# Nanobody design against a bacterial YbhB/YbcL family Raf kinase inhibitor-like protein

Target sequence: MTEVLDFQSVPVNLGLAGDKPFAKPDEAECWRKDTVRFQSVDPFTVDFKNESPFATDPIEGAKTNGLYEAVVTVRPDAPDDDHHYPYTLTVGGHTVDPEIVVKKDPTQNGN

Starting nanobody, numbered sequentially along the chain: DVQLVESGGGLVQPGGSLRLSCAASESNFDYYLFAWYRQGPGEQRELVAVIEFDIYKYYADSVKGRFTISRDNAKNMVYLLMSNLRPEDTAVYYCNRDVDDPWGQGTQVTVSS

Co-folded model of the target and the binder:
């Protein structure tokens, strides 16, 4: 099996500390076609404020192995010029506004 | 490419204590949720405890008040301190951070008089 080094799994931890929701990282950096994995012990919704870098919007966690997860792939045509995609994270009825940043993969040289 | 290595299991009498360790071998440790699971004889693997960057900790009802999850970011280690162990805690214990990561070998905990 030949595997080309071109796609990554980018974790984004979502949660609620007391009544304060969080995303870690708060600005998740990824490339086109990367998989982004939103994960939490709590149910969550990711709702992009403008354009989404994914085909799915809004994104809701589904329970898998006792955790809530959503696995989505950055569109191959998403703007990748350090393009910021702010979203509203909702956890436990509380909200915060993190973002996804799509960057050009330096190893792909404009592909 | 991530290896999570569980250790610290053993044979212990009811009421005893053990500390399990999970060694992670890579950067970005702070961005990962870490979870302990266990699988008892004839049972499905179940979620036991979760830690999210020291901000949030979750425990299954069956272990609440007896088990404590913690992490040491300088050593890239996650721990499960198990106190007041009962025979029903007998299981292979696994740590995990990402559903796409392969499960490790686990560490056997046996609670028997």

All structures and binding outcomes here were computed, not measured.

## 1. E52M

E52M in CDR2 raised computed binding sharply. The glutamate had touched target F22 and hydrogen-bonded to the backbone of target V41. Methionine gave up that bond but lay against F22, V41 and N13, while binder I55 lost contact with F22. A flexible, nonpolar side chain probably suits this largely hydrophobic patch better than a charge. The variant became the parent.

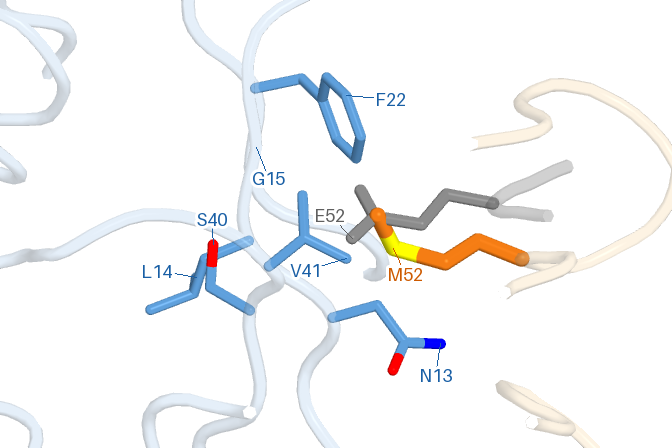
E52M near target N13, F22 and V41, with the old side chain gray, the new one orange and target residues blue. Here and below, any dashes link polar atoms that lie close in one sampled model; the text follows the consensus of the predictions, so the two can differ.

## 2. Y32I

With Y32I in CDR1, the design ranked far lower. Tyrosine had rested against target P11, whereas the variant could not be placed reliably on the target. Aromatic rings stack well on proline, which a branched isoleucine may be unable to reproduce. The parent was kept.

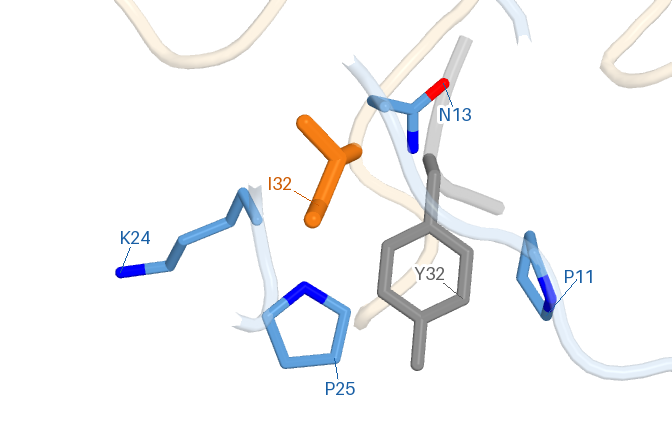
Y32I with target P11, N13, K24 and P25.

## 3. L33G, Y58L and D98E

Together, L33G (CDR1), Y58L (CDR2) and D98E (CDR3) were expected to reduce affinity greatly and were dropped. In the parent, L33 met target Q39, Y58 met target V41, and D98 formed a salt bridge with target R37. The variant had no dependable binding mode, and the loss could not be traced to one substitution.

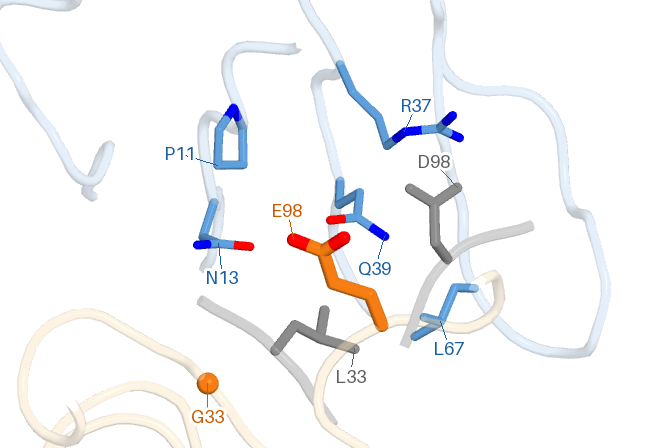
D98E and L33G with target N13, R37 and Q39.

## 4. V99Q

V99Q in CDR3 left computed binding about level. Glutamine touched target T64 and E69 just as valine had, suggesting that this spot accepts either a polar or a nonpolar side chain. The parent retained valine.

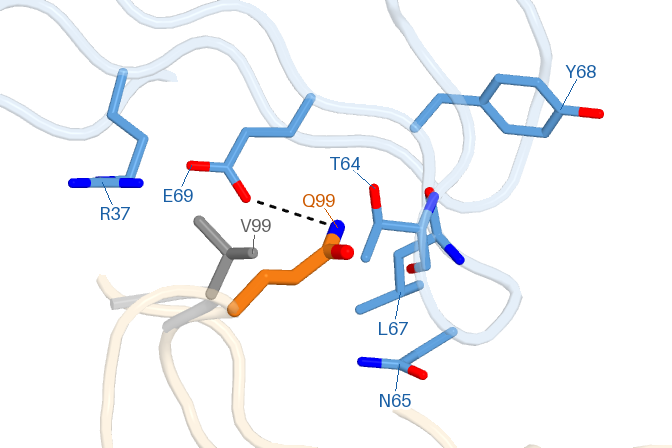
V99Q beside target T64 and E69.

## 5. D30N, Y32M and V50A

Computed binding fell steeply with D30N and Y32M in CDR1 plus V50A in CDR2, and the parent stayed. D30 had made no lasting contact, but Y32 had covered target P11 and V50 had touched target V41. The variant's placement was uncertain. Losing the ring at 32 again may have contributed, as may shortening residue 50.

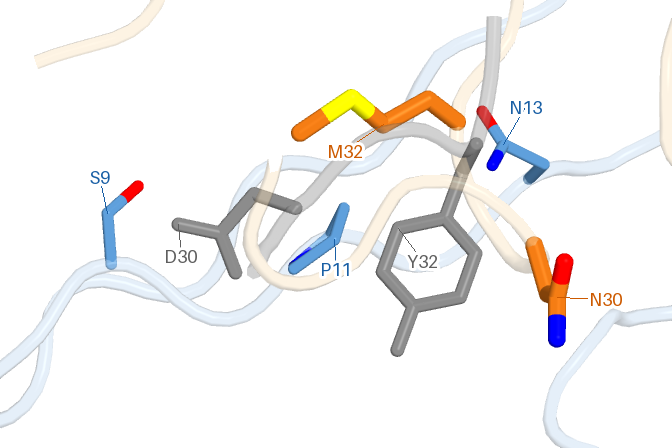
Y32M and D30N with target S9, P11 and N13.

## 6. M52R, F53Q and R97L

The combination of M52R and F53Q in CDR2 with R97L in CDR3 ranked far below the parent and was discarded. M52 had lain against target N13, F22 and V41, F53 against target N13 and K24, and R97 had made a backbone hydrogen bond with target Q39. No credible complex emerged. Arginine plausibly fitted poorly beside target F22, though it was not tested alone.

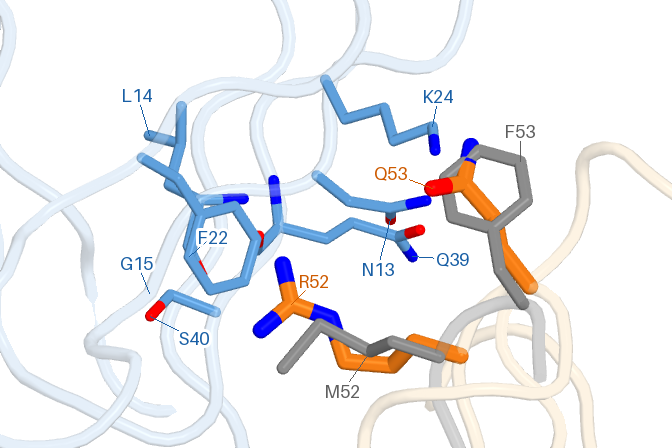
M52R and F53Q overlaid on the parent's pose, near target N13, F22 and K24.

## 7. D30T, L33I and I55Y

Predicted affinity went down when D30T and L33I in CDR1 were combined with I55Y in CDR2. Residue 30 stayed off the target, and isoleucine at 33 still touched target Q39. At 55, packing against target K24 gave way to a hydrogen bond with it. That bond may have been a poor trade, but the effects could not be separated. None was retained.

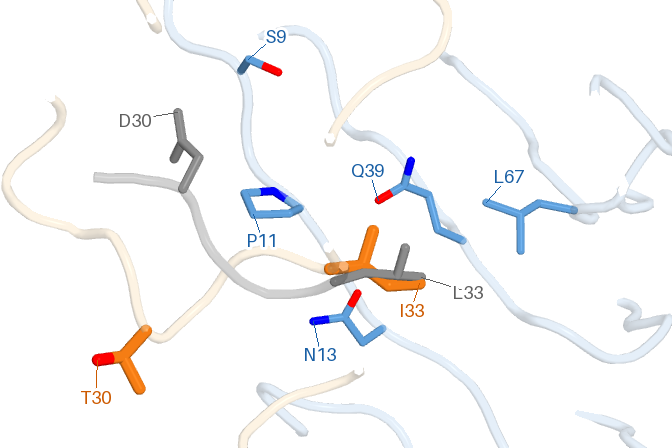
L33I and D30T with target P11, N13 and Q39.

## 8. Y56V

Y56V in CDR2 was expected to reduce affinity severely. In this parent, the tyrosine lay against target A17 and F22, and with valine the binding mode became uncertain. The shorter side chain probably could not reach this nonpolar surface. Tyrosine stayed.

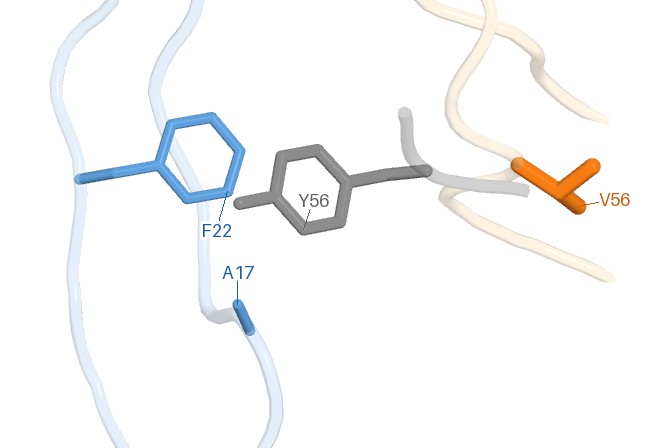
Y56V overlaid on the parent's pose, beside target A17 and F22.

## 9. F53W

F53W in CDR2 ranked higher and became the parent. Phenylalanine had touched target N13 and K24, and tryptophan kept only K24. Elsewhere, binder Y31 gained target P11 and binder M52 gained target L14, while binder L47 lost target L67. The broader ring may cover the lysine's hydrocarbon chain better and let its neighbors settle differently.

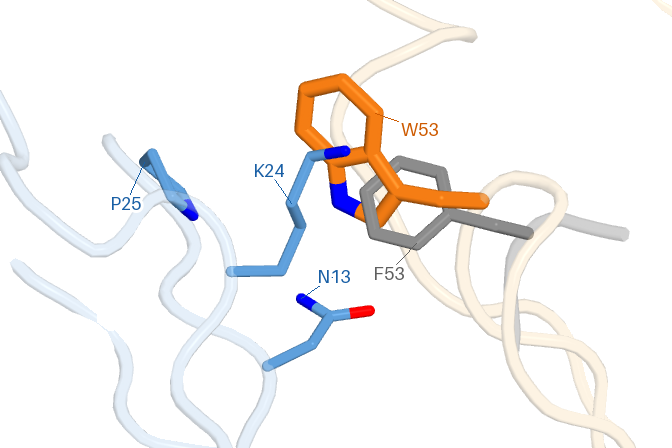
F53W with target N13, K24 and P25.

## 10. D98Y

Computed binding dropped with D98Y in CDR3. Aspartate had paired with target R37, although it also sat near the negatively charged target E69. Tyrosine lay against R37 and Q39 with no salt bridge. Binder L47 regained target L67, but binder I55 and V99 lost target K24 and E69, respectively. The bulky ring may have shifted the interface without making up for the ion pair. It was not kept.

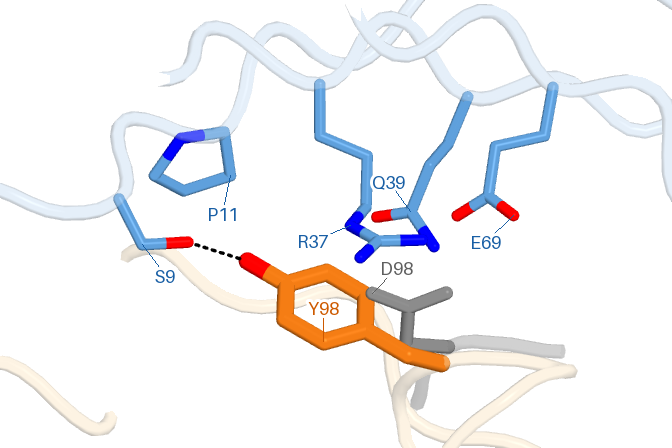
D98Y among target R37, Q39 and E69.

## 11. N28F

N28F in CDR1 ranked about even with the parent, which was retained. Neither side chain engaged the target consistently, so the added ring apparently had nothing to bury itself against.

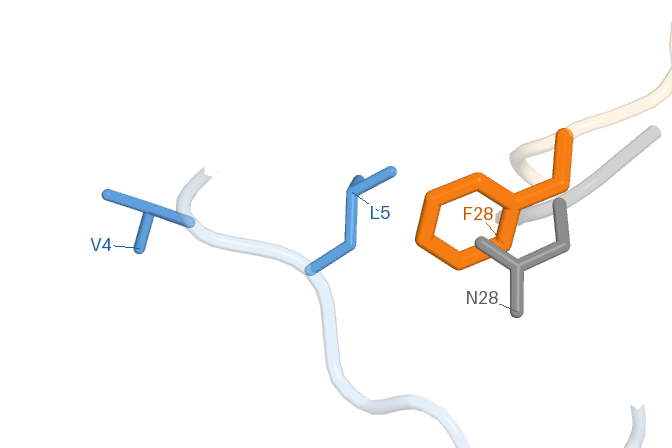
N28F with target V4 and L5.

## 12. D30E, Y31F and D98G

D30E and Y31F in CDR1, together with D98G in CDR3, were expected to enhance affinity, and all were carried forward. Residue 30 remained uninvolved. Y31 had rested on target P11, whereas F31 only grazed P11 and N13.

Glycine at 98 just brushed target R37, Q39 and L67, removing both the salt bridge and the repulsion from target E69. Binder D101 now paired with R37 instead, and binder R97 gained a backbone hydrogen bond with it, though their positive charges came close. Glycine may have made room for this rearrangement, but no variant isolated its contribution.

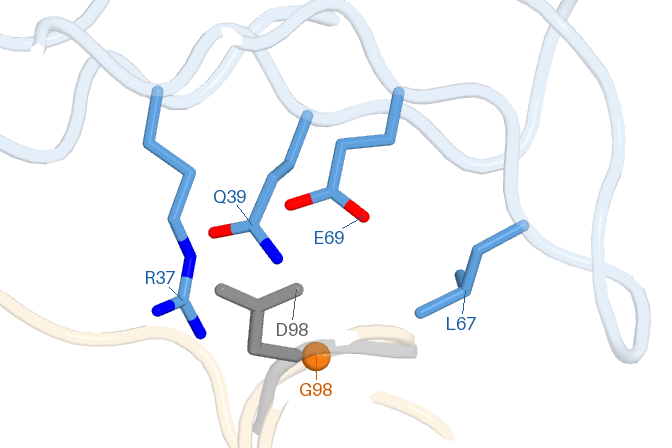
D98G with target R37, Q39, L67 and E69.

## 13. F31L, Y32W and W53L

F31L and Y32W in CDR1 with W53L in CDR2 sent computed binding far down. L31 replaced faint contacts with a backbone hydrogen bond to target N13, and W32 spread from target P11 to S9 and R37. L53 kept target K24 but lost N13, which W53 had touched in this parent. Binder M52 lost target L14 and S40, and binder R97 lost its bond with R37. The CDR1 gains may have come at the expense of better contacts elsewhere. The parent was unchanged.

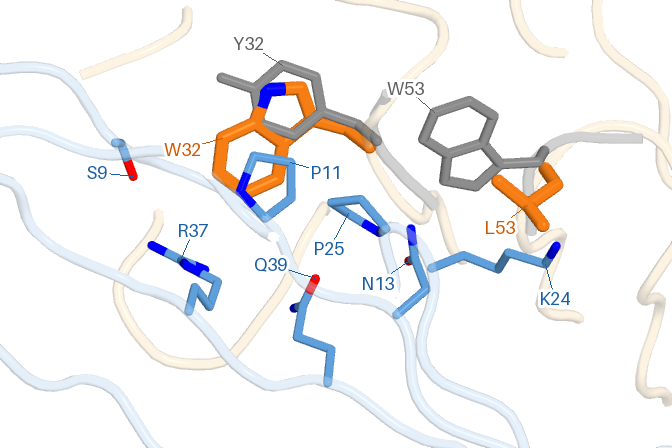
Y32W and W53L with target S9, P11, N13, K24 and R37.

## 14. F34Y

Predicted affinity held roughly steady with F34Y in CDR1. Neither ring made lasting contact with the target, so the hydroxyl probably added nothing to the interface. Phenylalanine was kept.

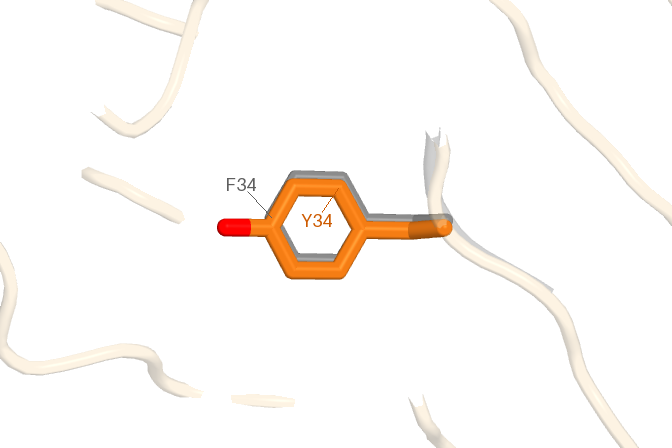
F34Y, with no target residue close enough to be drawn.

## 15. Y56W

Y56W in CDR2 ranked lower and was set aside. Tryptophan preserved the tyrosine's contacts with target F22 and V41 and added a hydrogen bond to the backbone of target L16. The contacts did not explain the decline.

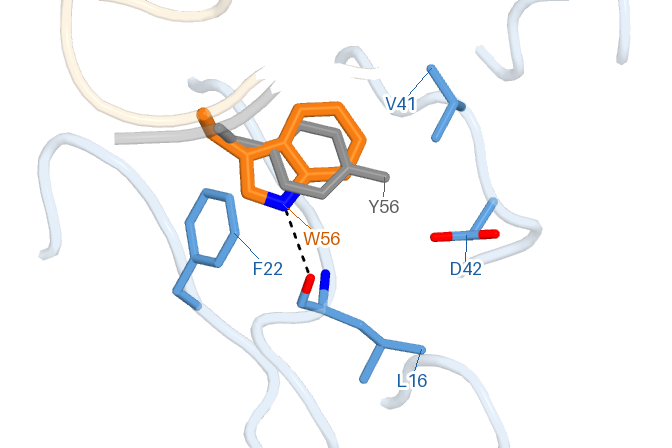
Y56W beside target L16, F22 and V41.

## 16. R97Y

R97Y in CDR3 was expected to reduce affinity and was not adopted. Tyrosine kept the backbone hydrogen bond with target Q39 but lost the one with target R37, and binder W53 lost target N13. These losses apparently outweighed relief of the repulsion between the arginines.

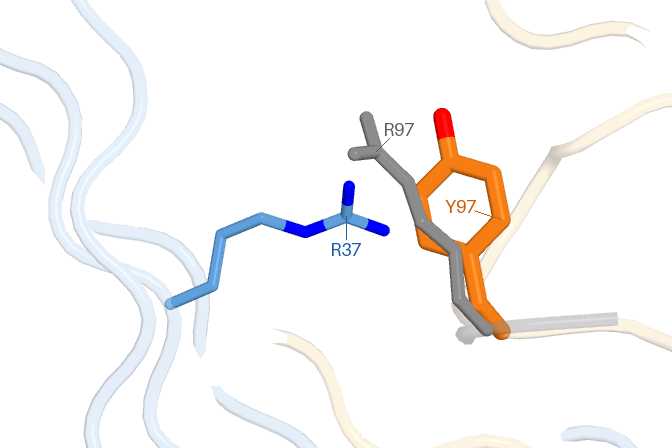
R97Y next to target R37.

## Final design

The best design came from step 12 and carried D30E, Y31F, E52M, F53W and D98G. It ranked far above the start, and its interface was predicted with confidence.

Final sequence: DVQLVESGGGLVQPGGSLRLSCAASESNFEFYLFAWYRQGPGEQRELVAVIMWDIYKYYADSVKGRFTISRDNAKNMVYLLMSNLRPEDTAVYYCNRGVDDPWGQGTQVTVSS

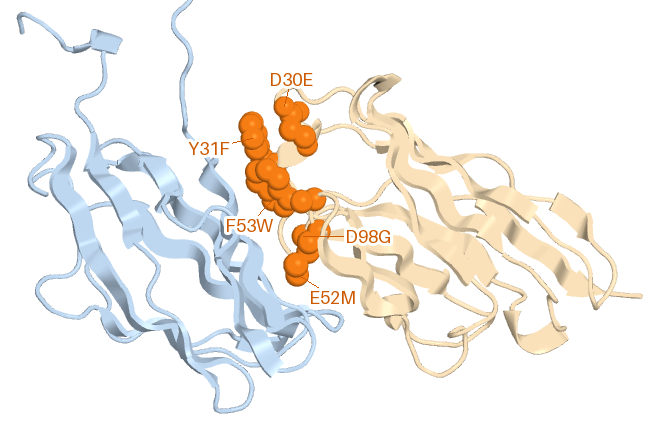
The final complex, with the target pale blue, the binder pale orange and side chains that differ from the start as orange spheres.

## What the predictions favor for this target

The predictions favored a hydrophobic and aromatic CDR2. Methionine at 52, against target N13, L14, F22 and S40, gave the largest gain. Tryptophan was preferred at 53 beside target K24, and tyrosine at 56 over target F22 and V41. Binder I55, V50 and Y58 completed this patch.

In CDR1, tyrosine was favored at 32 on target P11, with L33 meeting target N13 and Q39. Framework Y37 hydrogen-bonded to the backbone of target N65, and L47 touched target G66.

In CDR3, the favored arrangement had R97 making backbone hydrogen bonds with target R37 and Q39, glycine at 98, and acidic D101 pairing with R37. Glycine's benefit was seen only in combination. The substitutions tried at 28, 34 and 99 made little difference.

The predictions argued against glutamate at 52, isoleucine at 32, valine or tryptophan at 56, and tyrosine at 97 or 98. A new hydrogen bond or a larger ring did not by itself ensure better computed binding.